Scientist: The starting design is a 72-residue minibinder against an invasion associated locus B family protein from Bradyrhizobium.

Target: MLLTATVDAQDRKALDEKLQLRPPPVHLPESIHYSTWRKVCFKGSDGATLCRTTSTGTDVAGVVVVRVDLIERADAPLARLQLFVPQGLSVQAGVKVSVDQGAPTIVPYTFCLTNICIAAASITPSAVKEMEPGQTLRIEQTDFDSSPVTINIPLGQFAAAHNGPPAASYDFNLDTE

Starting design: MKKEEKKIAVKILKKFINKKARDEVSKEELKEALKVLFGAEPLFDSKDEIIEFIKSNPDLIEKQIKKVLKEQ

Computed backbone of the complex, before any changes:
């Protein structure tokens, strides 16, 4: 009895990547559920406005695995790209971020907390604009074997959230005793 | 002493957030305050990066300050 072996595109890609040095993800769940992009804004007591456009990836239990914040302050000329990413990877390698097949930007780690690390860099308004037609934001960490650990966040709703009104606004008083 | 360290860290952060007193706080004081408040070593290289972190994360900072000040 001869069985016809069919290799779908996903299985073939996984095999090719294994043969070409694509190690399995480290500390990633099997599936990650991504929120739509959502903008919220914050107003301080001094009138300064900060807006944050965010997508969050969670596992099946609702635990945050990854979060991307685009932070834009009225008093700053550059945006801040801020990432919450899995802990346990090479801090010195930084985090590579790219839109689709574009050139990566290295985003340095700023803080590693108990369960998650934060990385951040300033980016130009033109780099923000390049995210708008994008399909995927690729986030690549490096493990201690120098192998990549990759998370792909959908960008399909980013432009609408970023250019639209905030979904919510909050008041903060960072000057409170 | 651990509770008192957190109160000192909050005072340093509030002093820094107050624009009039901001220059009175050193980079080393800010890094130590963040370390005490968050329980982890900050990886910041400069005072400017510390400023950007604090200004960009008002909700995270406020949450940690409230946690320390309202612990029973």
């Amino acid at each position: 009895m001869l069985l016809t072996a069919t290799v779908d595109a996903q299985d073939r890609k996984a095999l090719d990547e294994k043969l070409q040095l694509r190690p399995p993800p480290v500390h990633l769940p099997e599936s990650i559920h991504y929120s739509t992009w959502r903008k919220v804004c914050f107003k301080g007591s001094d009138g300064a406005t900060l807006c944050r456009t965010t997508s969050t990836g969670t596992d099946v239990a609702g635990v945050v695995v990854v979060r991307v914040d685009l932070i834009e302050r009225a008093d700053a000329p550059l945006a801040r790209l801020q990432l919450f990413v899995p802990q346990g990877l090479s801090v010195q390698a930084g985090v590579k971020v790219s839109v689709d097949q574009g050139a990566p930007t290295i985003v340095p780690y700023t803080f590693c907390l108990t369960n998650i690390c934060i990385a951040a860099a300033s980016i130009t308004p033109s780099a923000v604009k390049e995210m708008e037609p994008g399909q995927t934001l690729r986030i690549e960490q490096t493990d201690f074997d120098s192998s990549p650990v990759t998370i792909n966040i959908p960008l399909g709703q980013f432009a609408a959230a970023h250019n639209g009104p905030p979904a919510a606004s909050y008041d903060f008083n960072l000057d409170t005793e | 002493m651990k509770k008192e360290e957190k109160k000192i860290a909050v005072k340093i952060l509030k002093k820094f957030i107050n624009k009039k007193a901001r220059d009175e706080v050193s980079k080393e004081e800010l890094k130590e305050a963040l370390k005490v408040l968050f329980g982890a070593e900050p990886l910041f290289d400069s005072k400017d990066e510390i400023i950007e972190f604090i200004k960009s994360n008002p909700d995270l900072i406020e949450k940690q300050i409230k946690k320390v000040l309202k612990e029973q």

How does it sit?

Colleague: The binder's Leu34, Phe38, Pro42 and Phe53 gather around target Phe111, while its Leu43 makes a backbone hydrogen bond with target Thr110. Helices 4 and 5 bring acidic side chains to the target's Arg52, Arg73 and Arg80. All structures and binding effects here are computed by a prediction model, not measured in a laboratory.

Scientist: With that design as the reference, the first candidate swaps binder residues: E41Y+P58A. Glu41 grazes target Phe111, and Pro58 rests on target Leu50 and Phe172. What happens?

Colleague: The pair is expected to hurt badly. Tyr41 gains a backbone hydrogen bond with target Cys112, and Ala58 touches Phe172 and target Leu174 but leaves Leu50. Losing proline's rigid ring may be costly, though the swaps aren't separated.

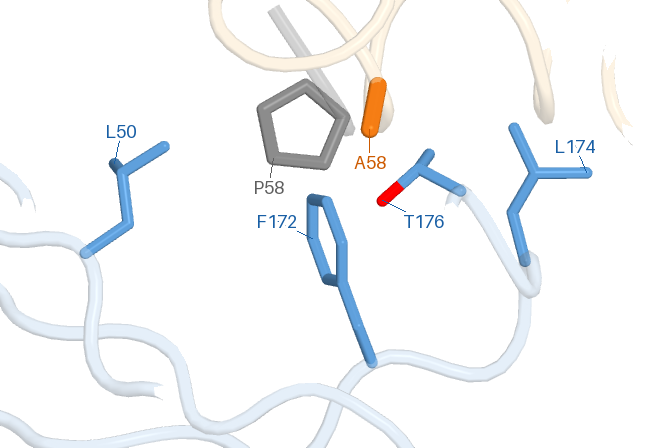
P58A beside target Leu50, Phe172 and Leu174, with the old side chain gray, the new one orange and target residues blue. Only one of the repeated predictions is pictured each time, with dashes for its possible hydrogen bonds; the description keeps to bonds found in a majority of the models.

Scientist: What about I17V+E41Q+L43Q+F53T? Ile17 brushes target Leu174 and Asp175, Glu41 brushes Phe111, Leu43 lies against target Val91, Tyr109 and Thr110, and Phe53 against Phe111.

Colleague: The predicted effect is strongly negative, with no reliable placement of the binder. Making both Leu43 and Phe53 polar probably weakens the hydrophobic cover around Phe111.

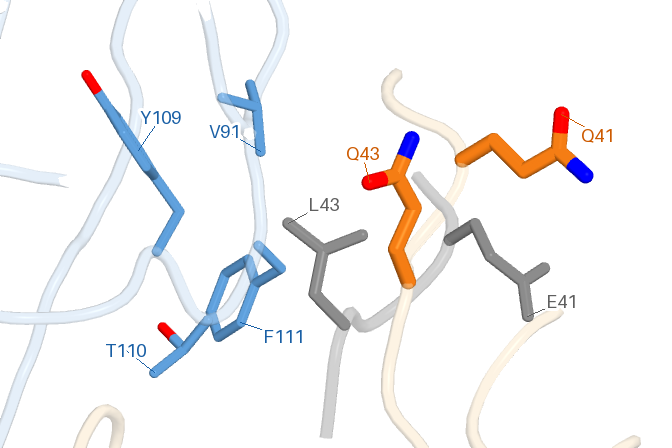
L43Q and E41Q near target Val91, Tyr109, Thr110 and Phe111.

Scientist: Next is I17Q+K55L. Ile17 has only those glancing contacts, and Lys55 lies against target Arg73, positive beside positive.

Colleague: This is expected to be a stronger binder, and it becomes the reference. Leu55 keeps the Arg73 contact, while Gln17 settles onto target Leu174. Relief of charge repulsion is a plausible reason, but either swap could contribute.

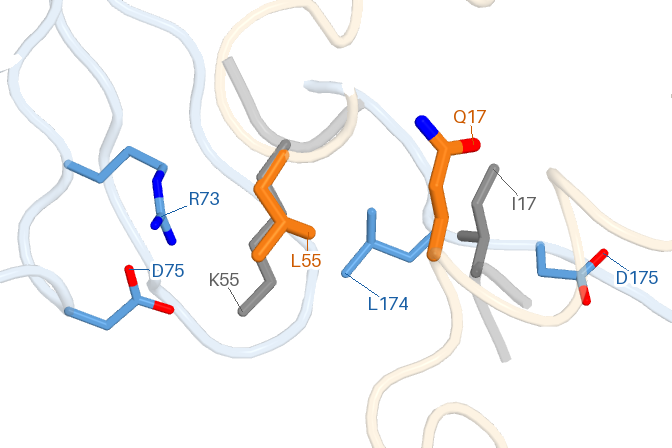
K55L and I17Q with target Arg73, Leu174 and Asp175.

Scientist: And L13I+L69K? Neither leucine touches the target consistently.

Colleague: The predicted effect is neutral, so the reference stays. The replacements make no lasting contact either, which probably explains it, although binder Ala40 sits more firmly on target Phe111.

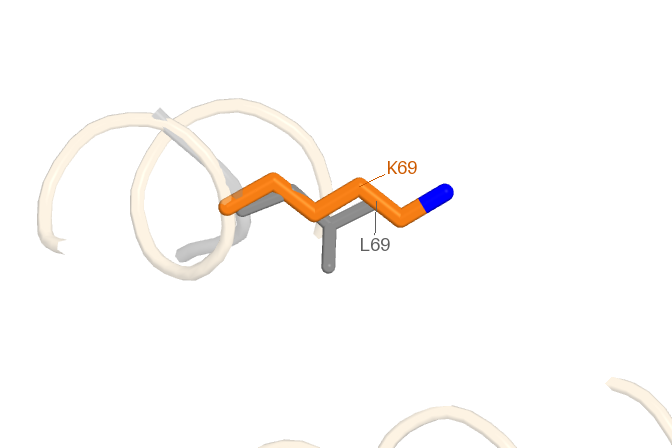
L69K, with no target residue near enough to draw.

Scientist: Consider E49D+E52D+L55D+S56I. Glu49 forms a salt bridge with target Arg80 and Glu52 with Arg73. Leu55 touches Arg73, and Ser56 target Ile71.

Colleague: That is predicted to destabilize the complex. Asp52 and Asp55 both pair with Arg73, Ile56 contacts target Leu50, Ile71 and Gln82, and binder Lys19 pairs with target Asp46. However, the shorter Asp49 hardly reaches Arg80. That loss, or crowding of negative charges, may outweigh the gains.

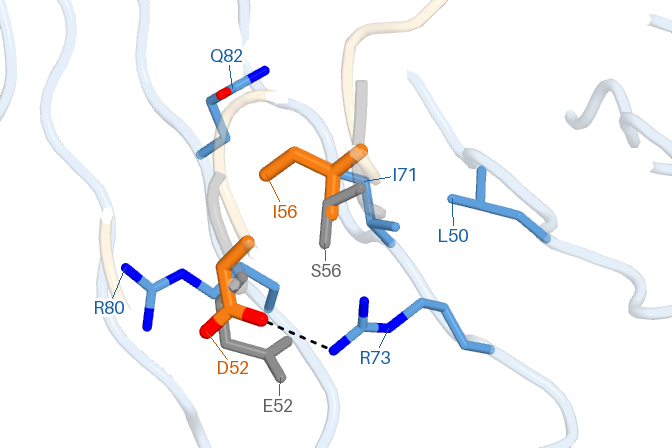
S56I and E52D among target Leu50, Ile71, Arg73, Arg80 and Gln82.

Scientist: How does A40K+F44M+S56D+L60M fare? Ala40 skims target Phe111, Cys112 and Leu113, Phe44 skims Thr110, Ser56 touches Ile71, and Leu60 has no regular partner.

Colleague: It is expected to help, and this becomes the reference. Asp56 bridges target Arg73 and Arg80 and hydrogen-bonds through its backbone to Arg52. Binder Glu52 takes over Glu49's pairing with Arg80. Lys40 lies along target Leu113 and Thr114, Met44 on Thr110, and Met60 on Ile118. An acid between arginines makes chemical sense, but the added packing may matter as much.

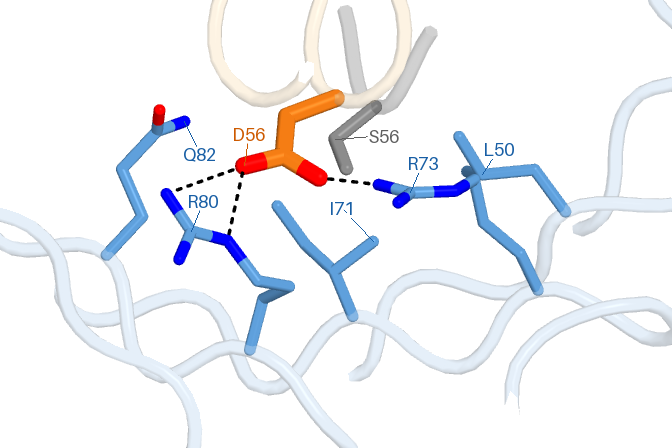
S56D with target Ile71, Arg73 and Arg80.

Scientist: Now E41A+D56Q+D59Q+I65D. Glu41 grazes Phe111, and Asp56 holds those arginines. Asp59 pairs with target Arg52 and touches target Phe42 and Phe172, while Ile65 rests on Leu174.

Colleague: A much weaker binder is expected, and its position is uncertain. Glutamine cannot form the aspartates' salt bridges, and Asp65 puts charge where a hydrophobic contact was. Either could be responsible.

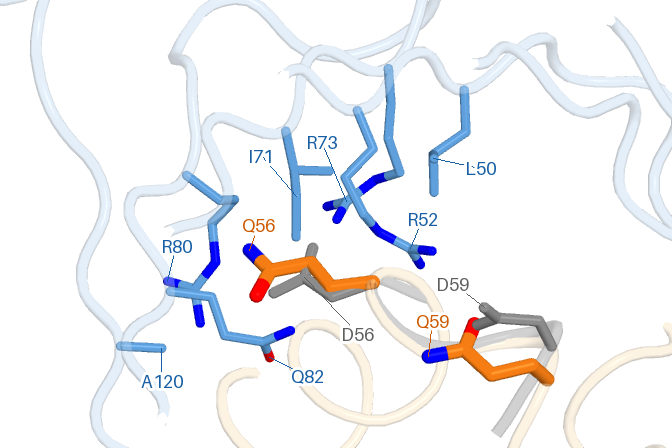
D56Q and D59Q overlaid on the reference's pose, near target Arg52, Arg73 and Arg80.

Scientist: What of Q17N+L34N? Gln17 contacts target Leu174, and Leu34 target Phe111.

Colleague: These are expected to hurt severely, and no dependable arrangement emerges. I suspect the small, polar Asn34 is a poor neighbor for an aromatic ring and may loosen the binder's fold, though shortening residue 17 could also count.

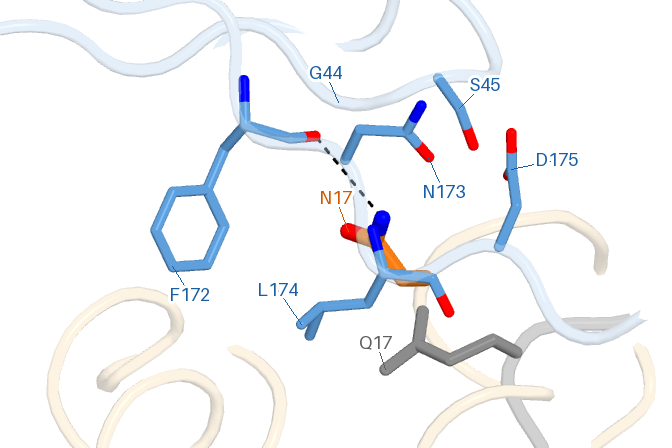
Q17N near target Phe172, Leu174 and Asp175.

Scientist: Then F53W+L69K. Phe53 sits against target Phe111 and Ile118, and Leu69 has no stable contact.

Colleague: Predicted binding is essentially unchanged. Trp53 keeps both partners and hydrogen-bonds to target Thr110, Lys69 reaches the backbone of target Thr176 and Glu177, and binder Lys40 touches Cys112. The contacts don't explain why nothing improves.

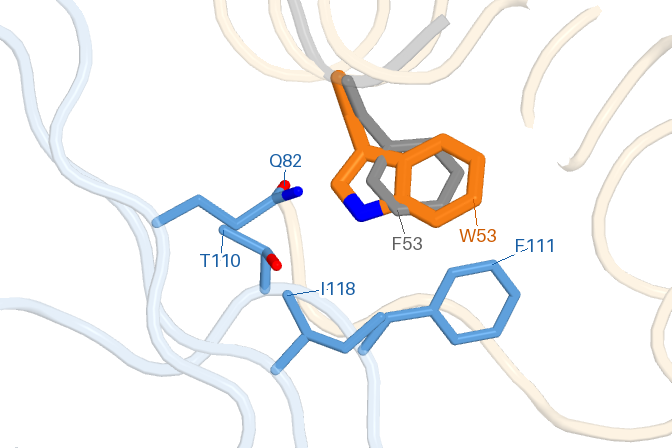
F53W beside target Thr110, Phe111 and Ile118.

Scientist: And I8R+F53W? Ile8 has no steady partner, and Phe53 again starts on Phe111 and Ile118.

Colleague: Again the predicted effect is neutral, and the reference holds. Arg8 finds no partner, while Trp53 repeats its Thr110 hydrogen bond. Binder Met60 gains target Phe84, but Asp59 and Glu62 slip off target Phe172. Position 53 seems to accept either aromatic ring.

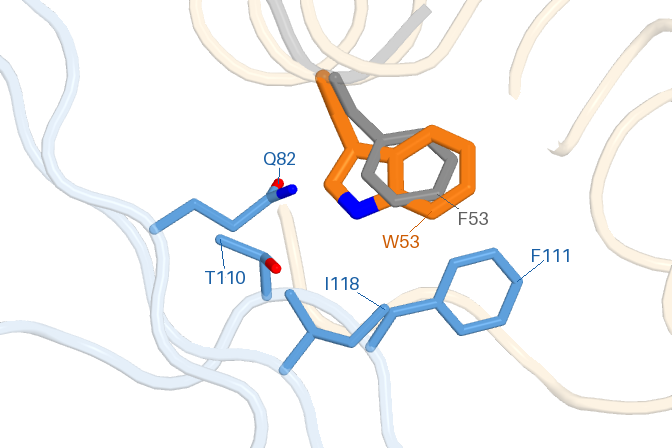
F53W with target Gln82, Thr110, Phe111 and Ile118.

Scientist: Take L13E+R22N+F38L+K40G. Leu13 brushes target Leu174, and Arg22 target Asp46. Phe38 covers Phe111 and Leu113, and Lys40 lies on Leu113 and Thr114.

Colleague: The predicted effect is negative. Glu13 still brushes Leu174, but Asn22 loses its contact, Leu38 keeps only Phe111, and Gly40 merely skims the surface. Despite a backbone bond from binder Glu41 to target Cys112, Asp59 leaves Phe172 and Met60 leaves Ile118. Smaller side chains probably leave Leu113 poorly covered.

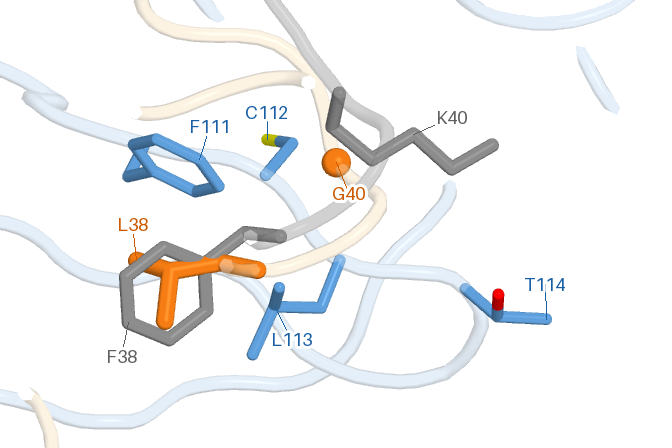
K40G and F38L near target Phe111, Leu113 and Thr114.

Scientist: What about K14N+M44L+D59I+I65W? Lys14 touches target Asp175, Met44 Thr110, and Ile65 Leu174. Asp59 pairs with Arg52 beside target Phe42 and Phe172.

Colleague: This is predicted to destabilize the complex greatly, and the binder shifts. Leu44 keeps Thr110, and Ile59 keeps both rings but cannot form the salt bridge. Asn14 and Trp65 lose their partners, as do binder Lys40 and Met60. The missing charge and tryptophan's bulk are both plausible causes.

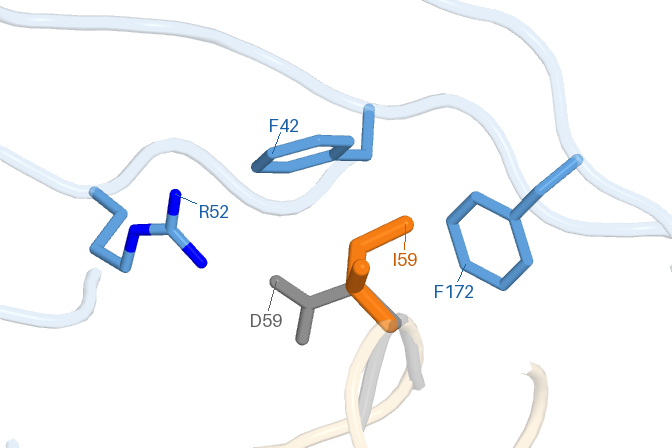
D59I with target Phe42, Arg52 and Phe172.

Scientist: Next, E52M+L55A+P58R+E62Y. Glu52 bridges target Arg73 and Arg80, Leu55 touches Arg73, Pro58 sits on Leu50 and Phe172, and Glu62 on Phe172 and Leu174.

Colleague: Expect a far weaker binder, with no trustworthy pose. Removing an acid and adding an arginine near an already positive surface is likely unfavorable, and Pro58's ring disappears too.

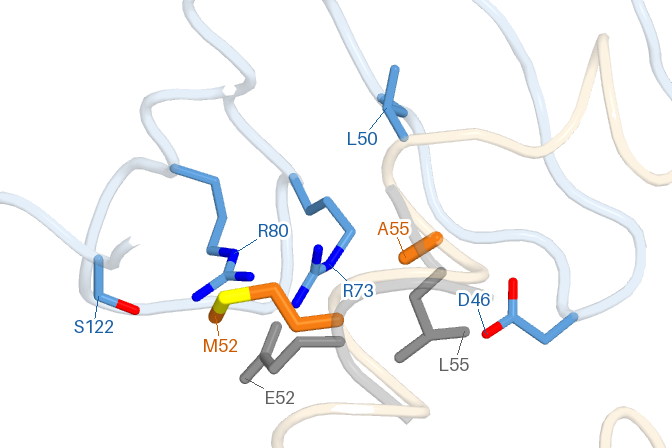
E52M and L55A overlaid on the reference's pose, near target Arg73 and Arg80.

Scientist: And K14Q+D56E+M60A+I65R? Lys14 contacts target Asp175, Asp56 bridges Arg73 and Arg80, Met60 touches Ile118, and Ile65 Leu174.

Colleague: The predicted effect is sharply negative. Glu56 retains Arg80 and Ile71 but loses the Arg73 bridge and the Arg52 hydrogen bond. Gln14, Ala60 and Arg65 make no steady contact, and binder Phe38, Lys40 and Pro58 lose some packing. Length may matter alongside charge at 56, but the losses are too widespread to blame one swap.

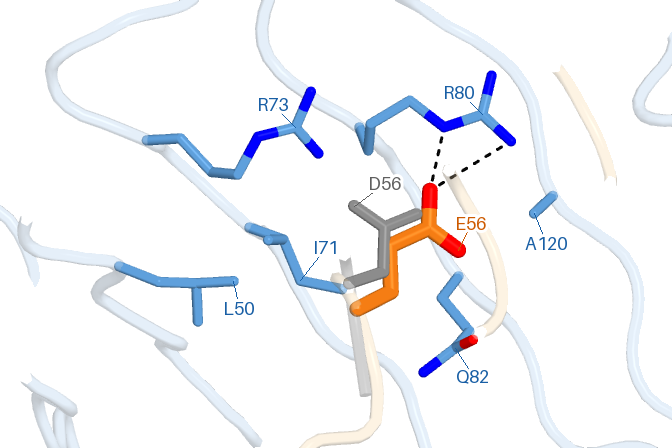
D56E among target Ile71, Arg73 and Arg80.

Scientist: How about L43V+E62Y? Leu43 lies on target Tyr109, Thr110 and Phe111, with its backbone bond to Thr110. Glu62 touches Phe172 and Leu174.

Colleague: Little predicted change, so the reference remains. Val43 preserves the backbone bond and trades Phe111 for target Val91, while Tyr62 keeps Glu62's partners. Binder Met44 adds a backbone bond to Thr110, Lys19 pairs with target Asp46, and Met60 reaches Phe84. Both positions appear tolerant while their packing survives.

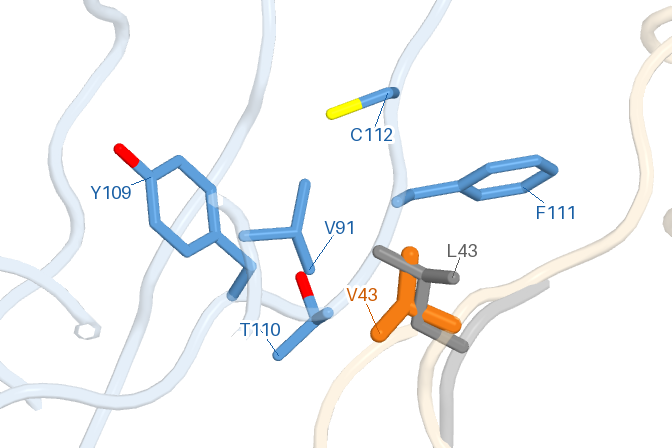
L43V beside target Val91, Tyr109, Thr110 and Phe111.

Scientist: What does Q17W+E41W do? Gln17 rests on target Leu174, and Glu41 grazes Phe111.

Colleague: It is expected to bind about as well as the reference. Trp17 adds target Phe172, Trp41 still only grazes Phe111, and binder Lys19 pairs with Asp46. Meanwhile Lys40 loses target Thr114 and Met60 loses Ile118, so gains and losses may cancel.

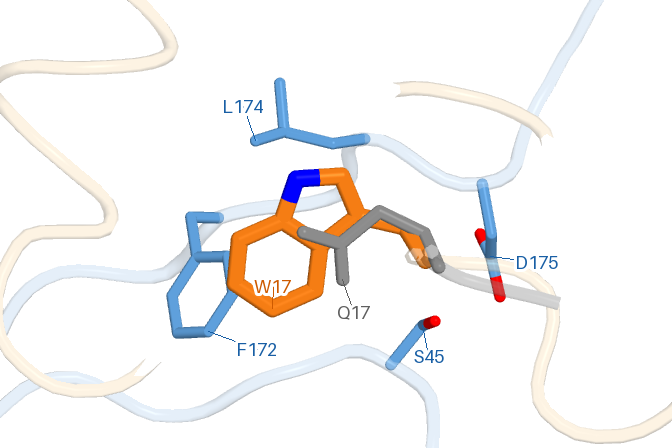
Q17W near target Phe172, Leu174 and Asp175.

Scientist: Consider K40R+E41D+L43K+D56L. Lys40 lies along target Leu113 and Thr114, Glu41 grazes Phe111, Leu43 covers Tyr109 through Phe111, and Asp56 bridges Arg73 and Arg80.

Colleague: That is expected to hurt heavily, leaving the binder without a convincing placement. Lys43 brings charge to a largely hydrophobic patch, while Leu56 removes charge from between arginines. Both look like mismatches, though neither is isolated.

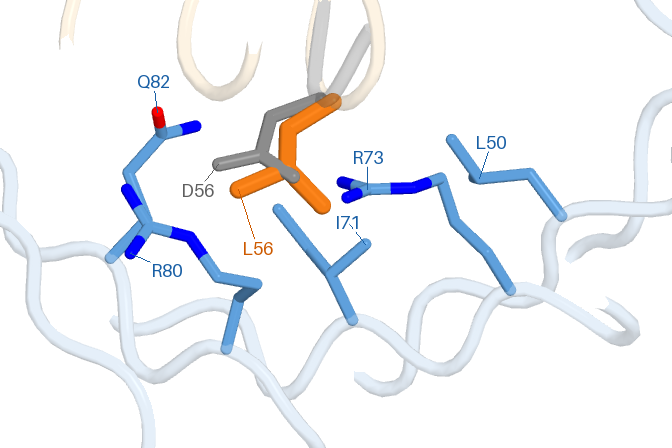
D56L overlaid on the reference's pose, with target Ile71, Arg73 and Arg80.

Scientist: Which design comes out best overall?

Colleague: The reference carrying I17Q+K55L and A40K+F44M+S56D+L60M. It is expected to be a much stronger binder than the start, and its interface is predicted with confidence.

Final design: MKKEEKKIAVKILKKFQNKKARDEVSKEELKEALKVLFGKEPLMDSKDEIIEFILDNPDMIEKQIKKVLKEQ

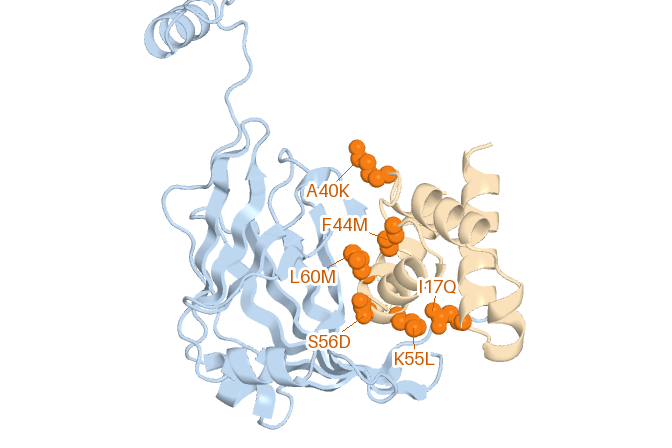
The whole final complex, with the target pale blue, the binder pale orange and side chains that differ from the start as orange spheres.

Scientist: So what does this target want from a binder?

Colleague: The predictions favor hydrophobic cover around target Phe111, supplied by the binder's Leu34, Phe38, Pro42 and an aromatic at 53. Leucine or valine suits binder position 43, with its backbone bonded to target Thr110. Long side chains at 40 and 60 reach target Leu113 and Ile118.

Facing the target's arginines, they favor binder Glu52 and Asp56 for Arg73 and Arg80, Asp59 for Arg52, and uncharged leucine at 55. Binder Pro58 and Ile65 supply compact nonpolar contacts with target Leu50, Phe172 and Leu174, while positions 17 and 62 also tolerate aromatics.

Most swaps come in groups, so individual roles remain inferences. Still, the predictions argue against putting polar groups into the Phe111 patch, shrinking the side chains around it, or stripping acids from the face that meets the arginines. Extra bulk or contacts alone bring no dependable predicted gain.